Researcher: The target, a J domain-containing protein from unclassified Thermoplasmatales, presents greasy aromatic side chains beside lysines and arginines. How can a helical minibinder bury the former while satisfying the latter?

The target sequence is: MKKDYYEILGVSRDSTKDEIKRAYRNLALKYHPDRNNDKESEEKFKEIAEAYAVLFDEEKRKLYDMQGHSGIEKNYSYEEIFKETYFSDLFHDINSEESFEDLFRSFFGFNEKKKNGK

The starting binder is: SSMAEQGLVFFYEVVEDQLTDAIPKGDATKEKLESLLRMANMVLNKAEEVEKSMPNSKIVQQVKSDTQELIRQIKEFIRLA

Computed backbone of the complex, before any changes:
């Protein structure tokens, strides 16, 4: 019998996306395959990844809240659960370290006088 | 909030979202994690700089604290990768 995704992450049904992200990262570290060699930890790592993939995605979360595991299983294959993870609008425009650094330096460098020290 | 506070929050959230999204996709390679660590350190260094001019800002204090924790987690993921 599949556990409730909210129970797997240890968060409430009212949890924000931020609370879900933080819970997932903490559990992912705890049950990481390279930290744990047993089969139970490997299964827990897979469980928390699935719970996160459903609860973080607004459409999948809504379907889960309405129809539970049955709704998810009827509408998504296992691979499709992990597909189409949405980024925030802020994240959408920054897709590389180079673009992050360029934007960062433009944003903060313009607001501060540049000193061309050699 | 000031422009500097908004920028710190924005760039912190970019790094946090990239880390958290990479893990379930299997994209959290050592190279990606090291990239995220460099980006997180940029945010932390700026937060410390802004804190000097805005020592009572709750937003700056929170971004600093959150970025320090994110760096700790990235380092743990690197060790495990």
């Amino acid at each position: 019998m599949k556990k409730d995704y909210y129970e797997i992450l240890g968060v409430s049904r009212d949890s924000t996306k931020d609370e879900i992200k933080r819970a997932y990262r903490n559990l992912a570290l705890k049950y990481h395959p390279d930290r744990n060699n047993d089969k139970e930890s490997e299964e827990k790592f897979k469980e928390i990844a699935e719970a996160y993939a459903v609860l973080f995605d607004e459409e999948k979360r809504k379907l889960y809240d309405m129809q539970g595991h049955s709704g998810i299983e009827k509408n998504y294959s296992y691979e499709e659960i992990f597909k189409e993870t949405y980024f925030s609008d802020l994240f959408h425009d920054i897709n590389s370290e180079e673009s992050f650094e360029d934007l960062f330096r433009s944003f903060f460098g313009f607001n501060e006088k540049k000193k061309n020290g050699k | 909030s000031s422009m500097a506070e908004q920028g710190l929050v924005f760039f912190y959230e970019v790094v946090e979202d990239q880390l958290t999204d990479a893990i379930p996709k299997g994209d959290a390679t050592k190279e990606k994690l090291e990239s995220l660590l460099r980006m997180a350190n940029m945010v932390l260094n700026k937060a410390e700089e802004v804190e000097k001019s805005m020592p009572n800002s709750k937003i700056v204090q929170q971004v600093k604290s959150d970025t320090q924790e994110l760096i700790r987690q990235i380092k743990e993921f690197i060790r495990l990768a």

Modeller: The structures and binding effects here are model predictions, so experiments might show something different. Each round is compared with the parent, the best design so far.

Researcher: What is your verdict on the binder swaps T20I, Q73D and L80A: help, hindrance or neither?

Modeller: Neither, by prediction. Ile20 loses threonine's hydrogen bond to target Arg25, while Asp73 trades hydrogen bonds for a salt bridge to that arginine. Ala80 no longer reaches target His32. Gains and losses may cancel, and the parent stays.

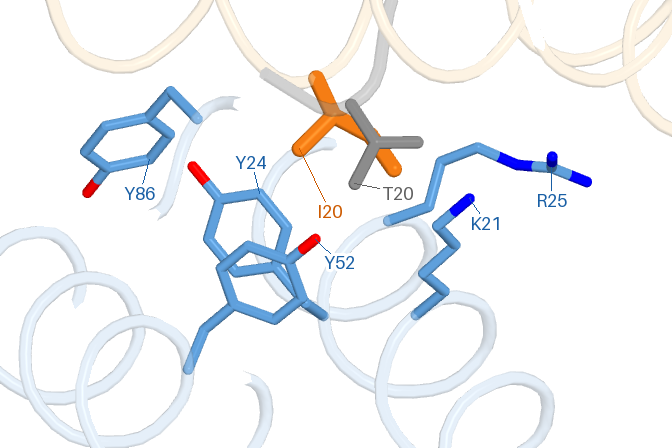
T20I near target Lys21, Tyr24, Arg25 and Tyr52, with the old side chain gray, the new orange and target residues blue. Each close-up shows one of several predicted models, with close polar atoms joined by dashes; the text follows the consensus of the predictions, so the two can differ.

Researcher: Does binding get worse or better with R79I?

Modeller: Most likely neither. The swap removes a positive charge near target Arg35, but Ile79 finds no lasting contact. That repulsion seems to cost little, and Arg79 remains.

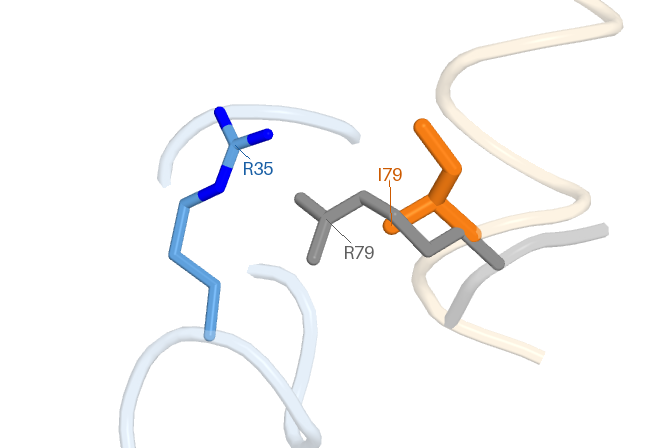
R79I beside target Arg35.

Researcher: What is the expected outcome of K46A?

Modeller: Probably unchanged binding. Alanine still touches target Phe104 and Phe108 but gives up the salt bridge to target Glu112, which appears dispensable. The swap is not kept.

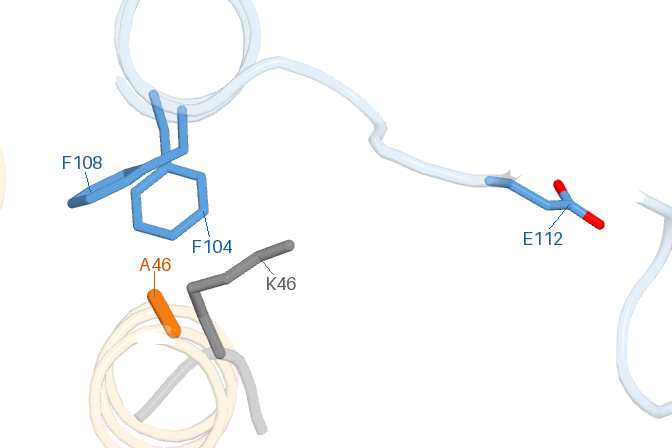
K46A with target Phe104, Phe108 and Glu112.

Researcher: What would you expect from P24F?

Modeller: Expect much stronger binding. In the binder's first helix, proline touches only target Tyr24 and Tyr52. Phenylalanine also reaches target Ala49, Ala53, Phe82 and Thr85, plausibly filling a hydrophobic pocket that proline leaves largely empty. This becomes the parent.

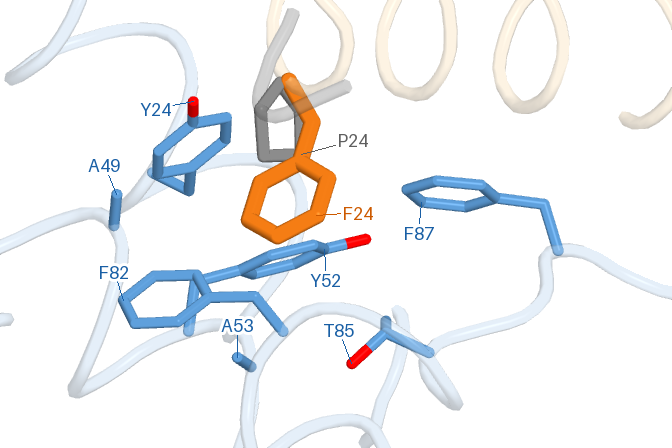
P24F among target Tyr24, Ala49, Tyr52, Ala53 and Phe82.

Researcher: Is binding diminished by F10G, E13I and F77L?

Modeller: Yes, sharply in the prediction, so they are dropped. Gly10 loses contact with target Ile94, Ile13 only grazes target Lys21, and Leu77 retains target Leu29 and His32. Glycine may also destabilize the helix, but no swap is isolated.

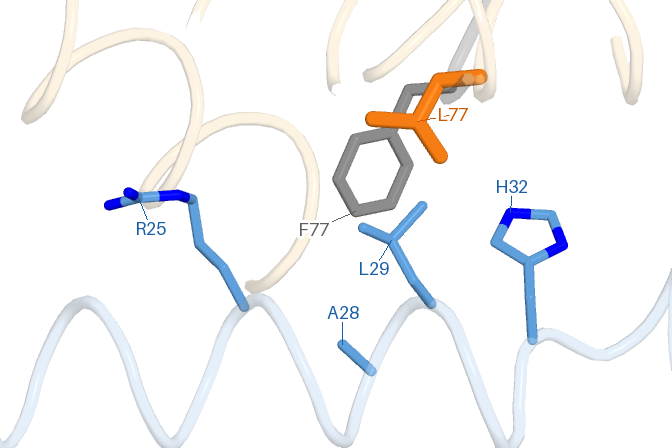
F77L near target Leu29 and His32.

Researcher: Do E16D, D17S and Q73L help or hinder?

Modeller: Neither, as modelled, and the parent stays. Asp16 keeps the salt bridges to target Lys21 and Arg25 and adds a backbone hydrogen bond with Arg25. Ser17 loses its bridge to Lys21, and Leu73 forfeits hydrogen bonds to target Arg25 and Asn26.

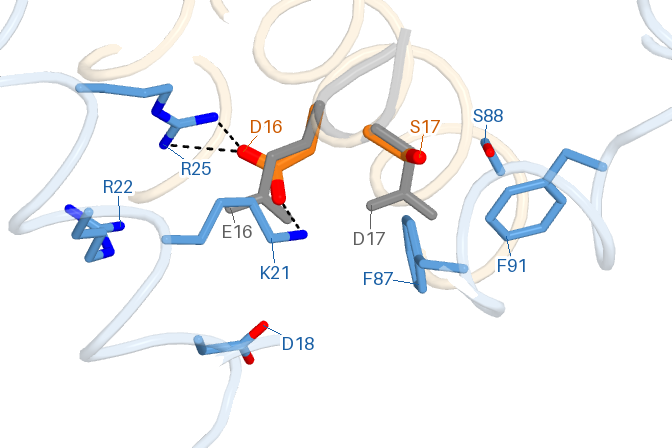
E16D and D17S near target Lys21, Arg25, Phe87 and Phe91.

Researcher: Is F24M worse or better?

Modeller: Worse, most likely. Methionine gains a backbone hydrogen bond with target Tyr24 but loses target Ala49 and Thr85. A flexible chain may fill this pocket less well than a flat ring, so Phe24 stays.

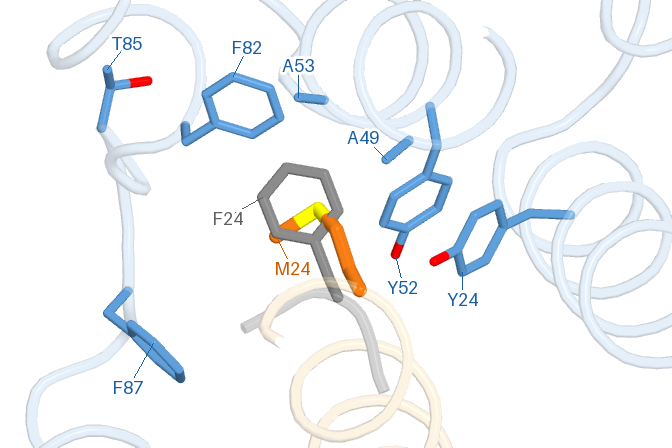
F24M with target Tyr24, Ala49, Tyr52, Phe82 and Thr85.

Researcher: What outcome is expected for E16D alone?

Modeller: Probably improved binding, making this the parent. The shorter acid again bridges target Lys21 and Arg25 and adds the backbone hydrogen bond, though target Asp18 remains close. This suggests that D17S, Q73L or both masked its benefit earlier.

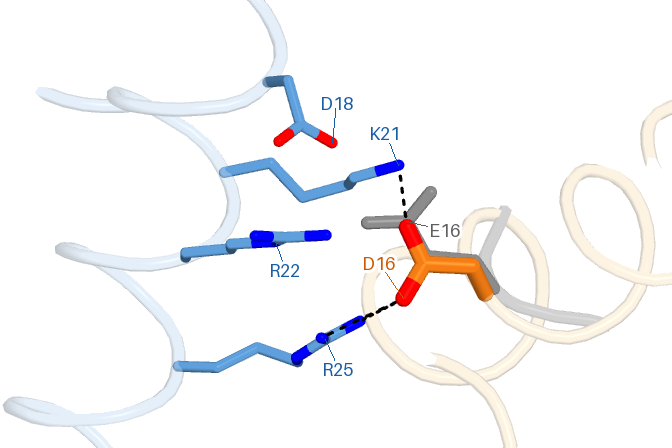
E16D among target Asp18, Lys21, Arg22 and Arg25.

Researcher: What would you expect from Y12E, D16M and D21V?

Modeller: Expect much weaker binding. Glu12 loses tyrosine's hydrogen bond to target Arg22, and uncharged Met16 cannot bridge target Lys21 or Arg25. Val21 still meets target Phe87. The lost polar pairing is a plausible cause, and none is kept.

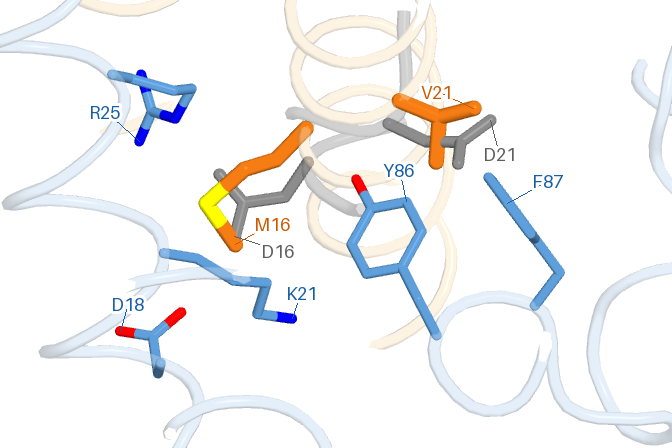
D16M and D21V near target Lys21, Arg25 and Phe87.

Researcher: Do E13S, T20F and F24A diminish binding?

Modeller: Yes, the predicted drop is large, and the parent stays. Ala24 all but vacates the pocket, and Phe20 loses threonine's hydrogen bond to target Arg25. Either could matter, while binder position 13 only skims target Phe91 before and after.

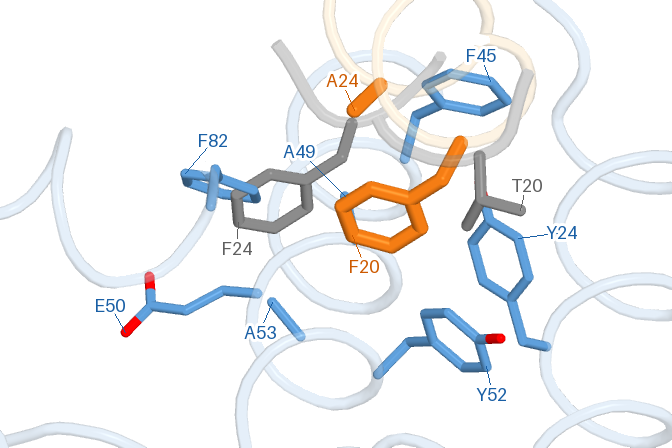
T20F and F24A near target Tyr24, Ala49, Tyr52 and Phe82.

Researcher: What is your verdict on L8W, D16F and S35H?

Modeller: A major predicted hindrance, so they are discarded. In the parent, binder Leu8 touches target Phe108, Asp16 pairs with the basic patch, and Ser35 hydrogen-bonds to target Glu97. The variant cannot be placed reliably, so contacts cannot identify the cause.

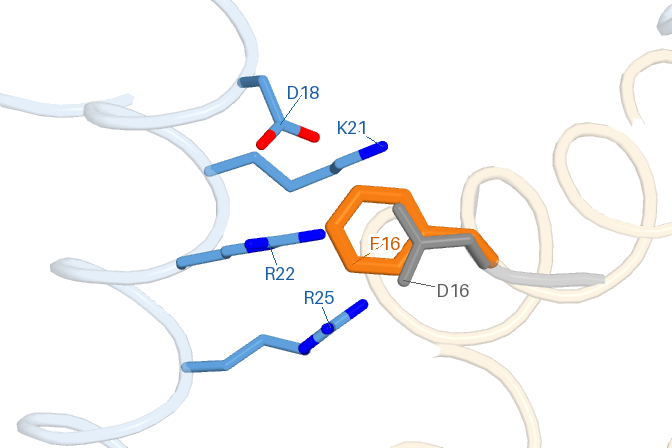
D16F, overlaid on the parent's pose, near target Asp18, Lys21, Arg22 and Arg25.

Researcher: Does Q18K make binding worse or better?

Modeller: Most likely neither. Lysine preserves glutamine's hydrogen bond to the backbone of target Ile94 and also leans against that residue. Either donor seems adequate, and the parent is unchanged.

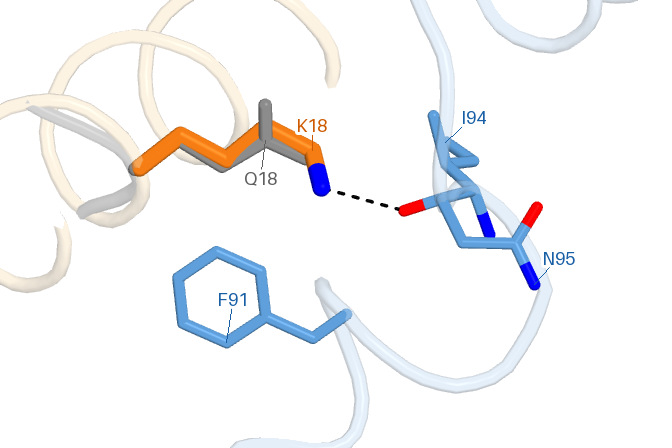
Q18K beside target Phe91, Ile94 and Asn95.

Researcher: What is the expected outcome of V14L, Q18Y and F24W?

Modeller: Probably greatly diminished binding, so none carries forward. Leu14 loses target Phe91 and Ile94, while Tyr18 keeps the backbone hydrogen bond. Trp24 retains the pocket contacts. Its bulk might shift the helix, but the swaps cannot be separated.

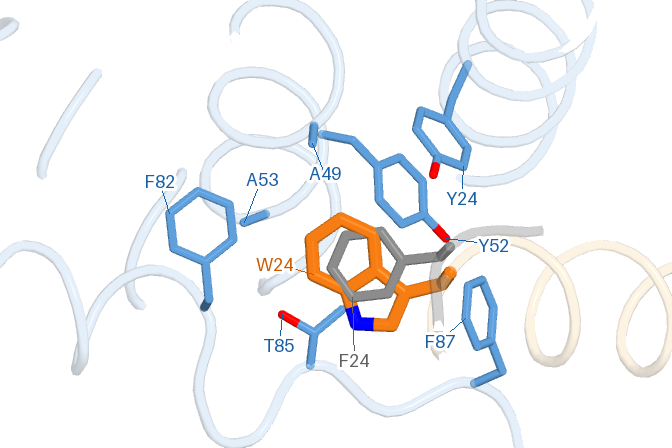
F24W among target Tyr24, Ala49, Tyr52, Ala53 and Phe82.

Researcher: What would you expect from F24M now that the parent carries Asp16?

Modeller: Expect much weaker binding. Methionine touches the same target residues as phenylalanine here, so contacts alone don't explain it. The ring's shape and rigidity may matter, and Phe24 stays.

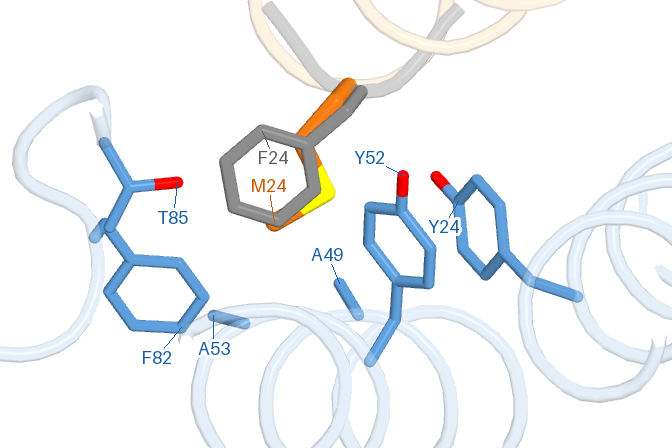
F24M with target Tyr24, Ala49, Tyr52, Ala53 and Phe82.

Researcher: Is binding diminished by D66N?

Modeller: No, it is predicted to hold about level. The amide only brushes target Arg22, where aspartate forms a salt bridge. This bridge from the binder's third helix seems to add little, though Asp66 remains.

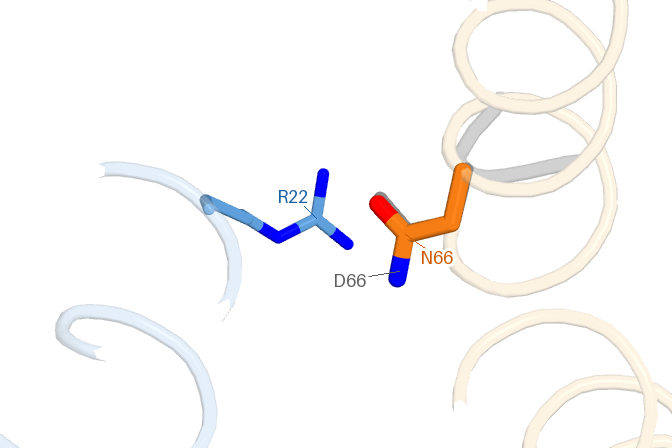
D66N beside target Arg22.

Researcher: Are D16Y, S35K and V43F a help or a hindrance?

Modeller: A severe hindrance in the model, and all are dropped. They remove the acid facing target Lys21 and Arg25, replace the serine bonded to target Glu97, and add bulk near target Phe100 and Phe104. No trustworthy binding arrangement emerges, so the new contacts are unknown.

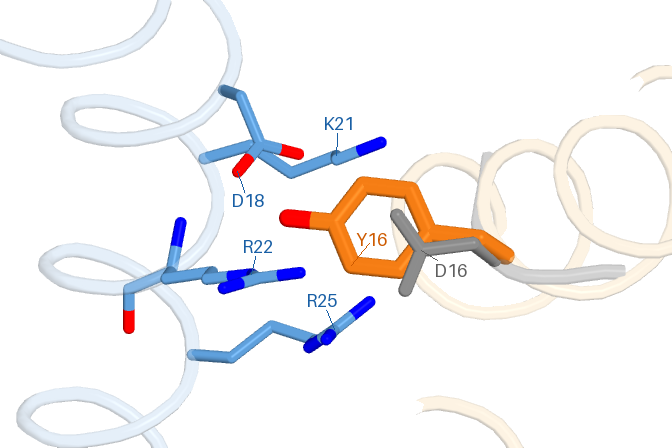
D16Y, overlaid on the parent's pose, near target Asp18, Lys21, Arg22 and Arg25.

Researcher: Is V15A worse or better?

Modeller: Most likely neither. Alanine scarcely reaches target Phe100, but binder Val43 now rests against that ring, perhaps compensating. Val15 stays.

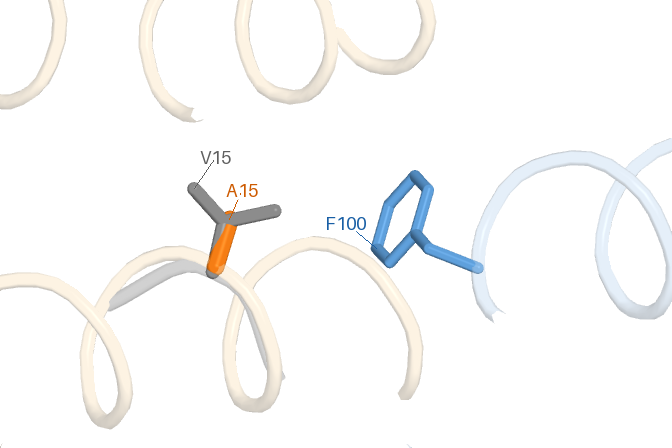
V15A beside target Phe100.

Researcher: What outcome is expected for F11Y, Q18K and K46Q?

Modeller: Probably much improved binding, and this becomes the parent. Tyr11 stays in the target's aromatic cluster, losing Phe108 but hydrogen-bonding to the backbone of target Leu103. Lys18 bonds to the backbones of target Phe91 and Ile94. Gln46 keeps target Phe104 and Phe108 without the Glu112 bridge. Since Q18K alone changes little, the gain probably involves the others or the combination.

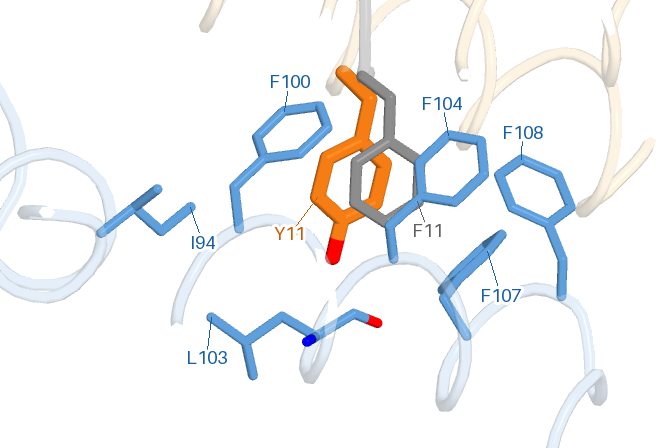
F11Y among target Phe100, Leu103, Phe104, Phe107 and Phe108.

Researcher: What would you expect from M39F?

Modeller: Expect weaker binding. Both side chains touch target Glu97 and Phe100, but binder Asp21 loses target Phe87 and binder Gln73 loses its snug fit against target Arg25. The stiffer ring may nudge the binder out of position, so Met39 stays.

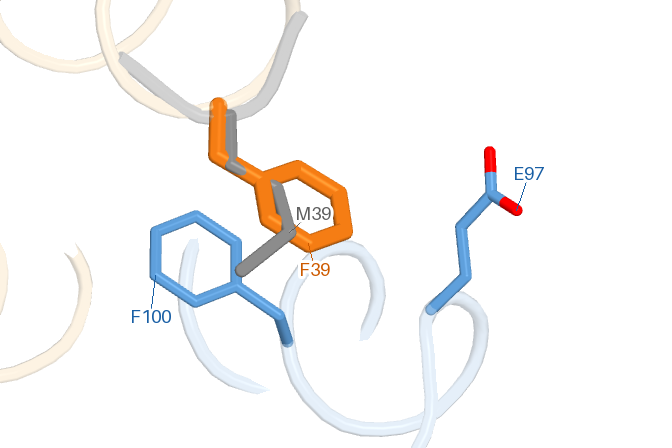
M39F beside target Glu97 and Phe100.

Researcher: Which design is best overall?

Modeller: The one carrying F11Y, E16D, Q18K, P24F and K46Q, predicted to bind far better than the start, with a confidently modelled interface.

Its sequence is: SSMAEQGLVFYYEVVDDKLTDAIFKGDATKEKLESLLRMANMVLNQAEEVEKSMPNSKIVQQVKSDTQELIRQIKEFIRLA

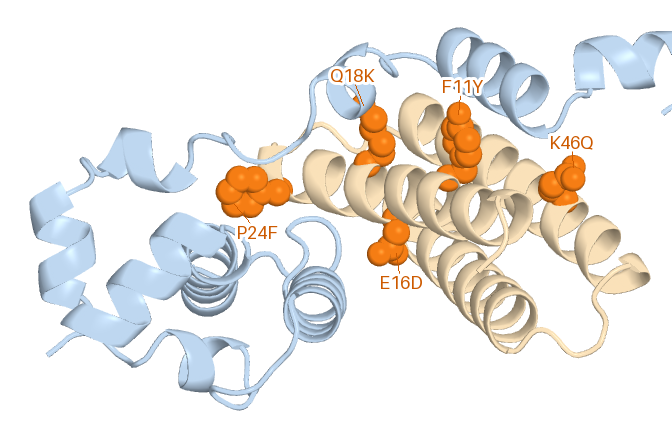
The final complex, target pale blue and binder pale orange, with side chains that differ from the start as orange spheres.

Researcher: What does this target want from a binder?

Modeller: The predictions favor a first helix spanning its hydrophobic and basic patches. The clearest preferences are phenylalanine at binder position 24, in the pocket lined by target Tyr24, Tyr52 and Phe82, and aspartate at 16, facing target Lys21 and Arg25. They also favor Tyr11, Lys18 and Gln46 as a set, combining aromatic contact with hydrogen bonds to the target backbone. Binder Met39 suits the surface around target Phe100.

Single swaps at binder positions 15, 66 and 79 change little. Avoid proline or methionine at 24 and phenylalanine at 39. Losing the acid at 16, stripping the side chain at 10, or putting alanine or tryptophan at 24 also looks risky, though those changes appear only alongside others.